# Mutating a nanobody against a Cyanophyceae transposase

The surface this nanobody covers belongs to a transposase from Cyanophyceae, or possibly to one domain of it. It is mostly helical, mixes aromatic, aliphatic and charged side chains, and runs into a loop near the C-terminus.

Target sequence: MSEATLSISITELIPMLTAIAERNWEKFKEVEKQFVTKHGVEAWEEFFAFRLKPALDKDSDRWLLIQWCSQGIKSIKTVA

Starting nanobody: EVQLVESGGGLVQPGGSLRLSCAASGFNFSRFYMSWVRQAPGKGLEWVATIDLDGSSTDYVDSVKGRFTISRDNAKKSLYLQMNSLRAEDTAVYYCARLGYPGEIGGYRGQGTLVTVSS

Predicted structure:
């Protein structure tokens, strides 16, 4: 039930929190890419919303928002 | 399929106000950062504002701080931009955007709504 999910969460959570604490966007992207490769995008959506984001302090949360804004815009597609 | 439909644009005089709306469907709206981006005539896309999953954190490009307010209503799957004290340089097509993950191909935007600020 939750033990495998908990184990995965601990293993993946620490490197992401470390990258955020270091304010290292490139490291964060790499760790995220590895997570998605191993577990899929749907698992990332759950992990981000319920495990990673709630673990951030306000300063880290805001830093992540700013990185997302400045980096994510370049590849936006028009939907039908 | 992902759909983002912007509305609320129009012609307004400098100093005026407009409220833009975006109706989202086809994805789990509450799981994504949402943004407004704009494109002035002959220019590239410019980021305007972003709001996090539950609306507790926002950020804005410096040129709109204090004038624009981004908000969301996750129950209605809707994103909003309140634009006050409009200036000629705010003239652009405004797009509602769902940003992708850093390793994803990219995010999505709708067809846009035109805001014209003219004296």
């Amino acid at each position: 039930m939750s033990e495998a999910t908990l184990s995965i969460s601990i293993t993946e959570l620490i490197p992401m929190l470390t990258a955020i604490a270091e304010r290292n966007w490139e490291k964060f992207k790499e760790v995220e890419k590895q997570f998605v490769t191993k577990h899929g995008v749907e698992a990332w959506e759950e992990f981000f919303a319920f495990r990673l984001k709630p673990a951030l302090d306000k300063d880290s949360d805001r830093w992540l928002l700013i990185q997302w804004c400045s980096q994510g815009i370049k590849s936006i597609k028009t939907v039908a | 399929e992902v759909q983002l439909v912007e509305s609320g644009g129009g012609l307004v005089q400098p100093g005026g106000s407009l409220r833009l709306s975006c109706a989202a469907s086809g994805f789990n709206f509450s799981r994504f950062y949402m943004s407004w981006v704009r494109q002035a005539p002959g220019k590239g896309l410019e980021w305007v504002a972003t709001i996090d999953l539950d609306g507790s954190s926002t950020d804005y490009v410096d040129s709109v701080k204090g004038r624009f307010t981004i908000s969301r209503d996750n129950a209605k799957k809707s994103l909003y931009l309140q634009m006050n004290s409009l200036r000629a340089e705010d003239t652009a097509v405004y797009y509602c955007a769902r940003l992708g993950y850093p390793g994803e191909i990219g995010g999505y935007r709708g067809q846009g709504t035109l805001v014209t600020v003219s004296s």

All structures and binding effects here are computed, not measured. Residues are numbered sequentially along each chain rather than by an antibody scheme.

## Round 1: S57T/G107T

If S57T/G107T is introduced, the predicted verdict is a large improvement over the starting design. The starting nanobody cannot be placed reliably on the target, but the double mutant can. In CDR2, Thr57 hydrogen-bonds to target Asp61 and rests against Arg62 and Leu65. In CDR3, Thr107 meets target Ile76.

Threonine offers more nonpolar surface than serine or glycine and restricts the backbone, which may help settle the pose. Neither mutation can be credited alone, and both are carried forward.

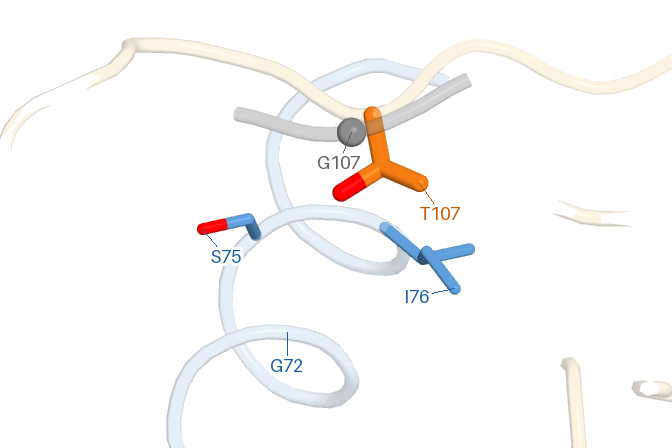
G107T beside target Gly72, Ser75 and Ile76, with the old side chain gray, the new one orange and the target's residues blue. Throughout, dashed lines are the polar contacts of just the one model drawn; the text follows the consensus of the predictions, so the two can differ.

## Round 2: R31K

The R31K variant is expected to bind far more loosely than the best design so far. Arg31, in CDR1, lies against target Glu45 and Phe50, whereas with lysine the complex has no dependable arrangement. The charge is unchanged, so arginine's reach or its flat guanidinium group may be what matters. Arg31 stays.

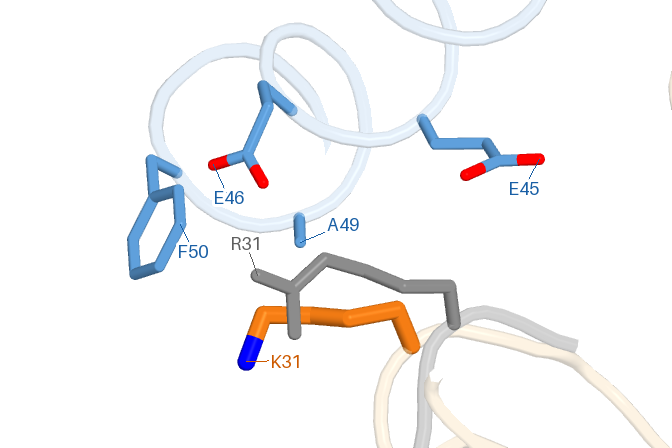
R31K with target Glu45, Glu46, Ala49 and Phe50.

## Round 3: P102Y

In our computational screen, P102Y is predicted to weaken binding. Pro102, in CDR3, nestles among target Trp25, Lys29, Glu32 and Trp68. Tyrosine contacts target Glu32 and Lys33 and makes a backbone hydrogen bond to Glu32, but leaves the tryptophans, suggesting that it fits this aromatic patch less well.

Nearby, binder Tyr101 trades target Glu32 for a hydrogen bond to Glu45. Binder Thr57 and Leu99 also lose touch with target Arg62 and Gly72, respectively. Proline is retained.

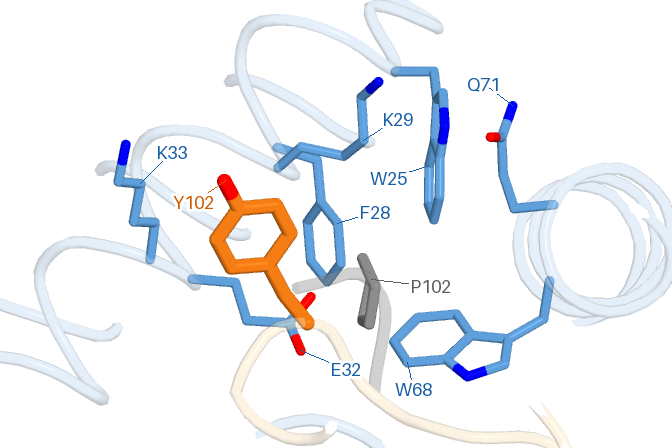
P102Y among target residues including Trp25, Lys29, Glu32, Lys33 and Trp68.

## Round 4: R31S/G100Y

With the binder modified through R31S/G100Y, its predicted affinity falls steeply. Beforehand, binder Arg31 touches target Glu45 and Phe50, and the backbone of CDR3 Gly100 hydrogen-bonds to target Trp68. Afterward, no convincing binding mode emerges. Serine may be too short, or tyrosine may disturb a loop shape that needs glycine, but the pair cannot separate these possibilities. Neither is kept.

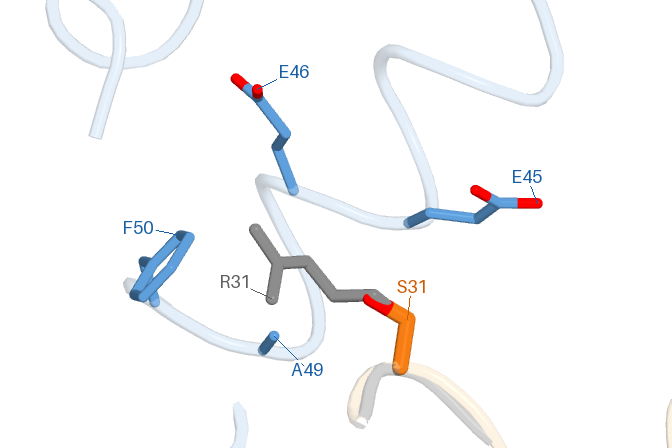
R31S, laid onto the earlier design's pose, near target Glu45, Glu46, Ala49 and Phe50.

## Round 5: T107L

T107L seems, in the prediction, to hurt binding badly. Binder Thr107 sits against target Ile76, and although leucine looks like a natural partner for isoleucine, the mutant's placement becomes uncertain. The site may lack room for leucine or favor threonine's hydroxyl. Thr107 remains.

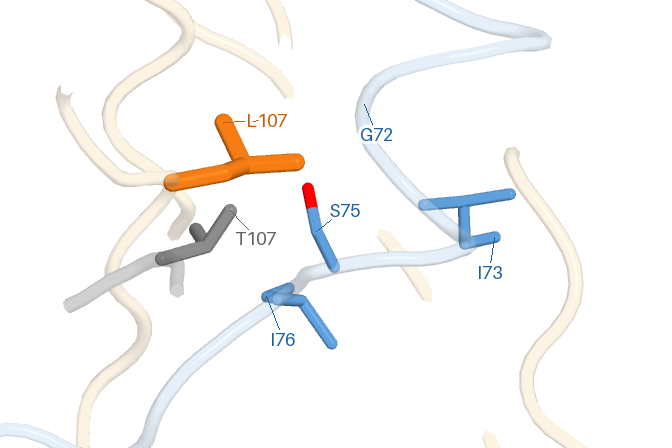
T107L next to target Gly72, Ile73, Ser75 and Ile76.

## Round 6: T107E

Modelling T107E against the target places it below the best design so far. Glutamate keeps threonine's contact with target Ile76 and also reaches Gly72 and Ser75. None of these offers a positive charge, so the cost of partly burying a carboxylate may outweigh the extra contact. The setback is milder than with leucine, but the mutation is dropped.

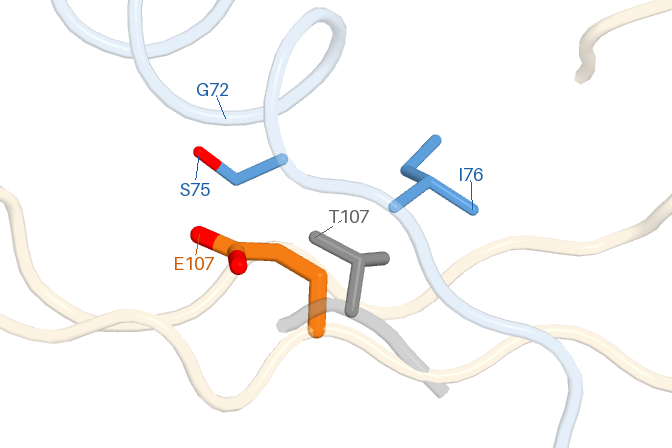
T107E alongside target Gly72, Ser75 and Ile76.

## Round 7: Y101R

If Y101R is made, binding is predicted to improve. In CDR3, Tyr101 leans on target Glu32, Val41, Trp44 and Trp68. Arginine instead lies along target Glu32 and Val36 and forms a salt bridge with Glu32. Pairing with that acidic residue plausibly more than repays the lost aromatic packing. Y101R joins S57T/G107T in the best design so far.

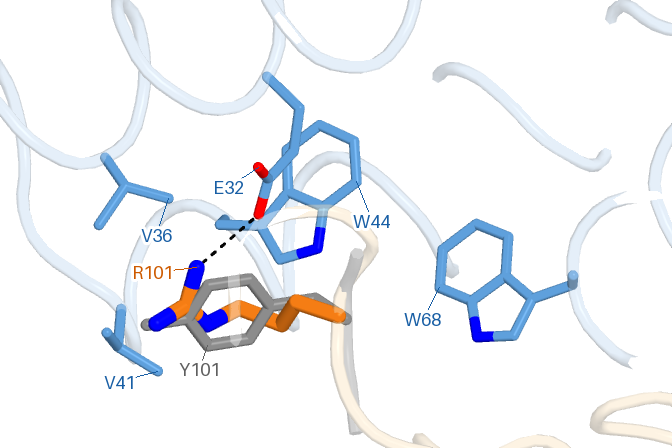
Y101R with target Glu32, Val36, Val41, Trp44 and Trp68.

## Round 8: R31Y

The R31Y variant is expected to bind about on par with the best design so far. By now, binder Arg31 has a salt bridge to target Glu46 as well as its contacts with Glu45 and Phe50. Tyrosine gives up the bridge but spreads over target Glu45, Glu46, Ala49 and Phe50. Elsewhere, binder Leu53 gains target Lys53, while binder Pro102 loses target Glu32.

Taken with the lysine result, this suggests that a long side chain with a flat end matters more here than charge. With no clear gain, Arg31 stays.

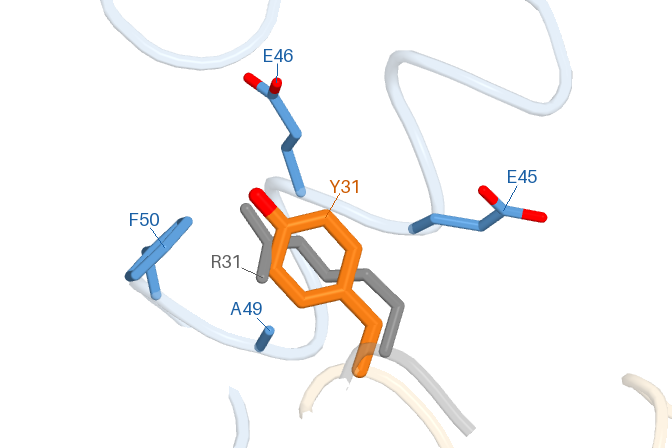
R31Y beside target Glu45, Glu46, Ala49 and Phe50.

## Round 9: F32L

Our screen predicts that F32L greatly weakens binding. At this CDR1 position, phenylalanine and leucine both only graze target Glu45, so the direct contacts do not explain the result.

The differences appear in CDR3. Leu99 loses target Cys69, Gly100 loses its hydrogen bond to target Trp68, Arg101 swaps packing on target Glu32 for a salt bridge with Glu45, and Pro102 picks up target Val36 and Trp44. Binder Phe32 may support that loop from within, and it is kept.

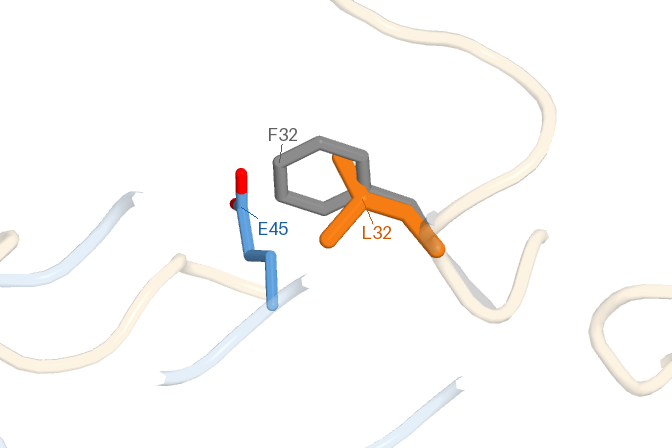
F32L in the binder, near target Glu45.

## Round 10: Y33R

When the binder is altered by Y33R, its computed affinity drops sharply. Tyr33, in CDR1, fits against target Phe48, Leu65 and Trp68, while the arginine variant finds no trustworthy pose. This hydrophobic cluster probably suits an aromatic ring much better than a charged group. Tyrosine is retained.

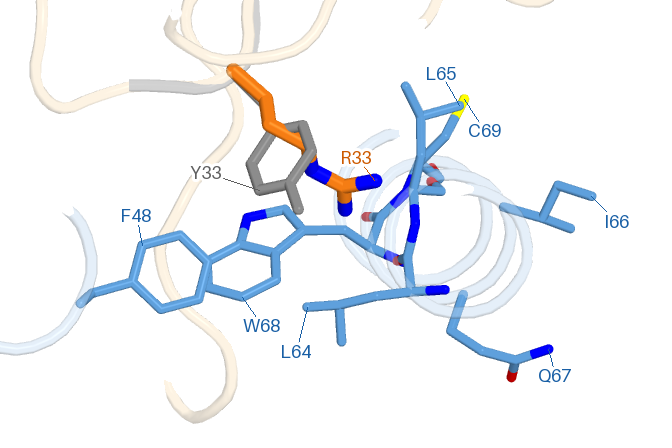
Y33R, laid onto the earlier design's pose, with target residues including Phe48, Leu65 and Trp68.

## Round 11: R31M/R101K

R31M/R101K appears to do serious harm to modelled binding. Binder Met31 touches target Glu45, Glu46 and Ala49, but lacks arginine's contact with Phe50 and its bridge to Glu46. Binder Lys101 leaves target Glu32 and Val36 to pair with Glu45. Binder Leu99 loses target Gly72, and framework Arg109 gains target Thr78.

A positive charge at position 101 thus need not keep the same partner. Either mutation could account for the loss, and both are discarded.

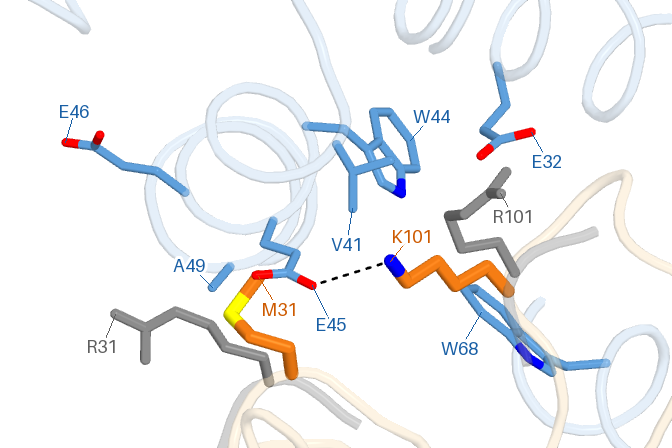
R31M/R101K with target residues including Glu32, Glu45, Glu46 and Ala49.

## Round 12: R101G/T107E

The prediction for R101G/T107E puts it far below the best design so far. Binder Gly101 forfeits the salt bridge and only brushes target Lys29, Glu32 and Trp68. Its neighbor Pro102 moves from target Trp25, Lys29 and Trp68 to Trp44.

Binder Thr107 at this stage hydrogen-bonds to the backbone of target Gly72. Glutamate loses that bond, though it touches target Gly72 and Ile76 and makes a main-chain hydrogen bond with Lys77. Binder Thr57 regains its bond to target Asp61. T107E is unfavorable alone in round 6, so both mutations may contribute. Neither is adopted.

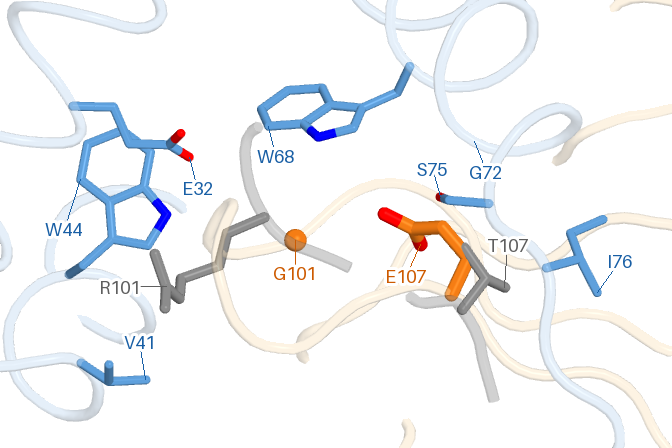
R101G/T107E with target residues including Glu32, Trp68, Gly72 and Ile76.

## Round 13: F32Y/P102A

If F32Y/P102A is introduced, the computed verdict is severe impairment. Binder Tyr32 hydrogen-bonds to target Glu45, which phenylalanine hardly reaches. Binder Ala102 keeps target Trp25, Phe28 and Lys29 and adds a backbone hydrogen bond to Glu32, but loses proline's packing against Glu32 and Trp68.

Binder Val37 gains target Ile73 and binder Thr57 bonds to target Asp61, while binder Leu99 loses target Gly72. The new hydrogen bonds do not rescue the pair, perhaps because either mutation unsettles CDR3. Both are left out.

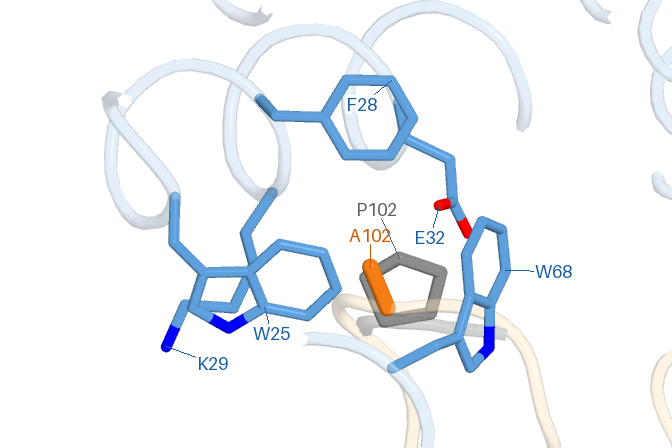
P102A among target Trp25, Phe28, Lys29, Glu32 and Trp68.

## Round 14: L53F/R101F

L53F/R101F is expected to give a much looser binder than the best design so far. In CDR2, Phe53 keeps leucine's contacts with target Phe48 and Ala49 and adds Lys53, on which binder Asp52 no longer packs. Binder Phe101 abandons target Val36 and the Glu32 bridge for Trp44, Glu45 and Phe48. Framework Val37 and Arg109 gain target Ile73 and Thr78, respectively, and binder Leu99 loses target Gly72.

The missing bridge is a plausible cause, consistent with round 7, but L53F may also cost something. Neither mutation goes forward.

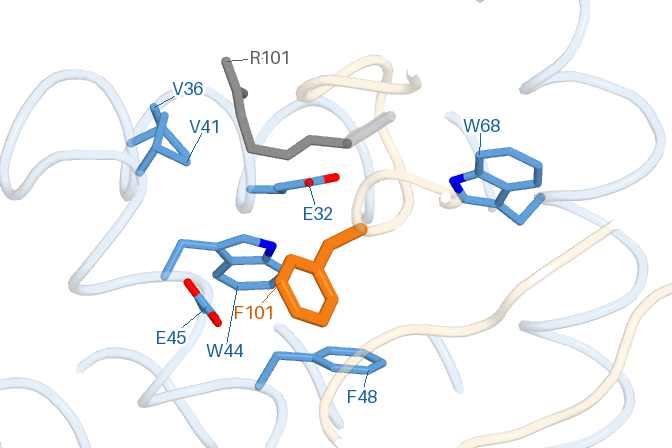
R101F with target residues including Glu32, Val36, Trp44, Glu45 and Phe48.

## Round 15: D52Q

In the screen, D52Q is predicted to weaken binding drastically. Asp52, in CDR2, forms a salt bridge with target Lys53 but also lies near the like-charged target Asp61. Neutral glutamine would remove both attraction and repulsion, and the variant has no well-defined pose. The attraction therefore seems the more important, and Asp52 stays.

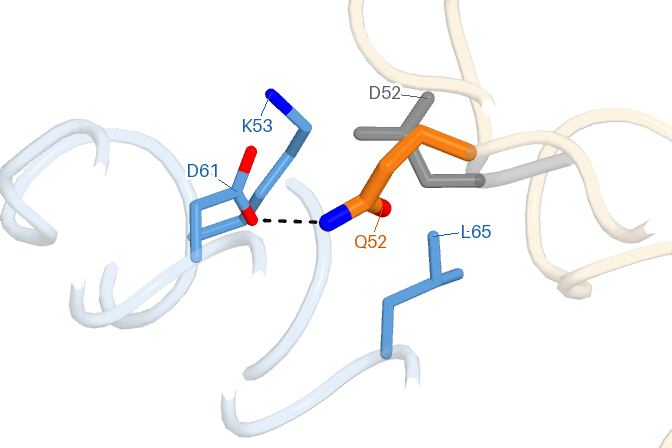
D52Q near target Lys53, Asp61 and Leu65.

## Round 16: P102I

With P102I in the binder, modelled affinity falls a long way. Isoleucine touches the same target residues as proline (Trp25, Phe28, Lys29, Glu32 and Trp68) and adds a backbone hydrogen bond to Glu32. However, binder Arg101 switches its salt bridge from target Glu32 to Glu45, and framework Leu45 loses target Ile76. Proline's value may lie in shaping the loop as much as in its own contacts, and it is kept.

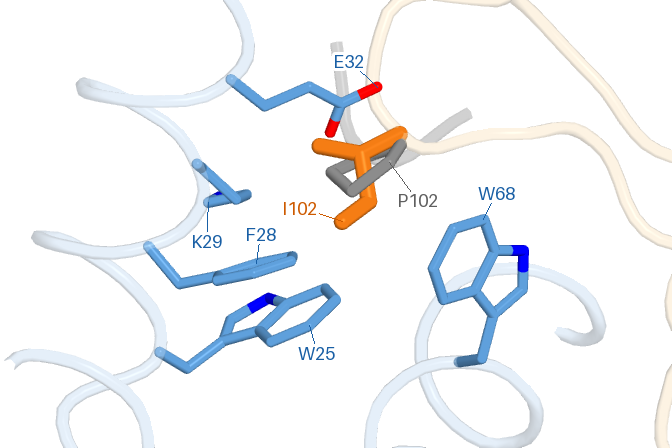
P102I beside target Trp25, Phe28, Lys29, Glu32 and Trp68.

## The design with S57T/Y101R/G107T

The best design overall carries S57T/Y101R/G107T. It is predicted to bind far better than the start, with moderate confidence in the modelled interface.

Final nanobody: EVQLVESGGGLVQPGGSLRLSCAASGFNFSRFYMSWVRQAPGKGLEWVATIDLDGSTTDYVDSVKGRFTISRDNAKKSLYLQMNSLRAEDTAVYYCARLGRPGEIGTYRGQGTLVTVSS

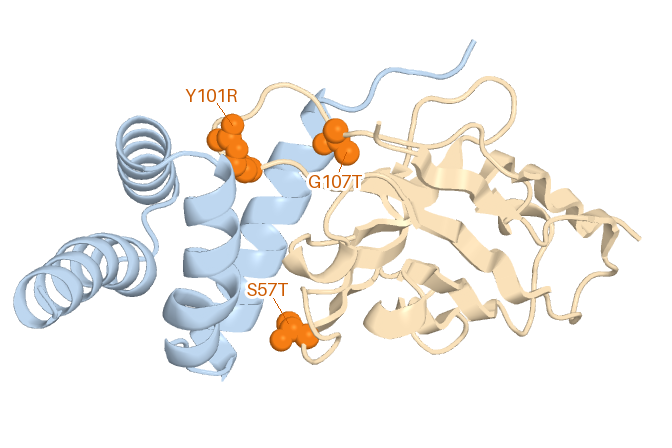
The whole final complex, with the target pale blue, the binder pale orange and the side chains that differ from the start as orange spheres.

## What this target wants from a binder

The predictions favor a hydrophobic center flanked by salt bridges. Binder Tyr33, Thr50, Leu53 and Leu99 cover the patch around target Phe48, Leu65, Trp68 and Cys69. Framework Trp47 meets target Cys69 and Ile73, while framework Val37, Leu45 and Arg109 gather around target Ile76. At the edges, the preferred residues are Arg101 for target Glu32 and Asp52 for target Lys53. Binder Asp59 also pairs with target Arg62, though its contribution is untested.

In CDR3, the predictions favor proline at 102 and the small, polar threonine at 107, whose gain comes jointly with Thr57 in CDR2. Gly100, whose backbone bonds to target Trp68, is probably best left alone. In CDR1, they favor arginine or tyrosine at 31, phenylalanine at 32 and tyrosine at 33.

They disfavor lysine at binder position 31, leucine at 32, arginine at 33, glutamine at 52, bulky replacements at 102, and leucine or glutamate at 107. New contacts alone are a poor guide, since several variants gain them while disturbing CDR3 and are predicted to bind worse.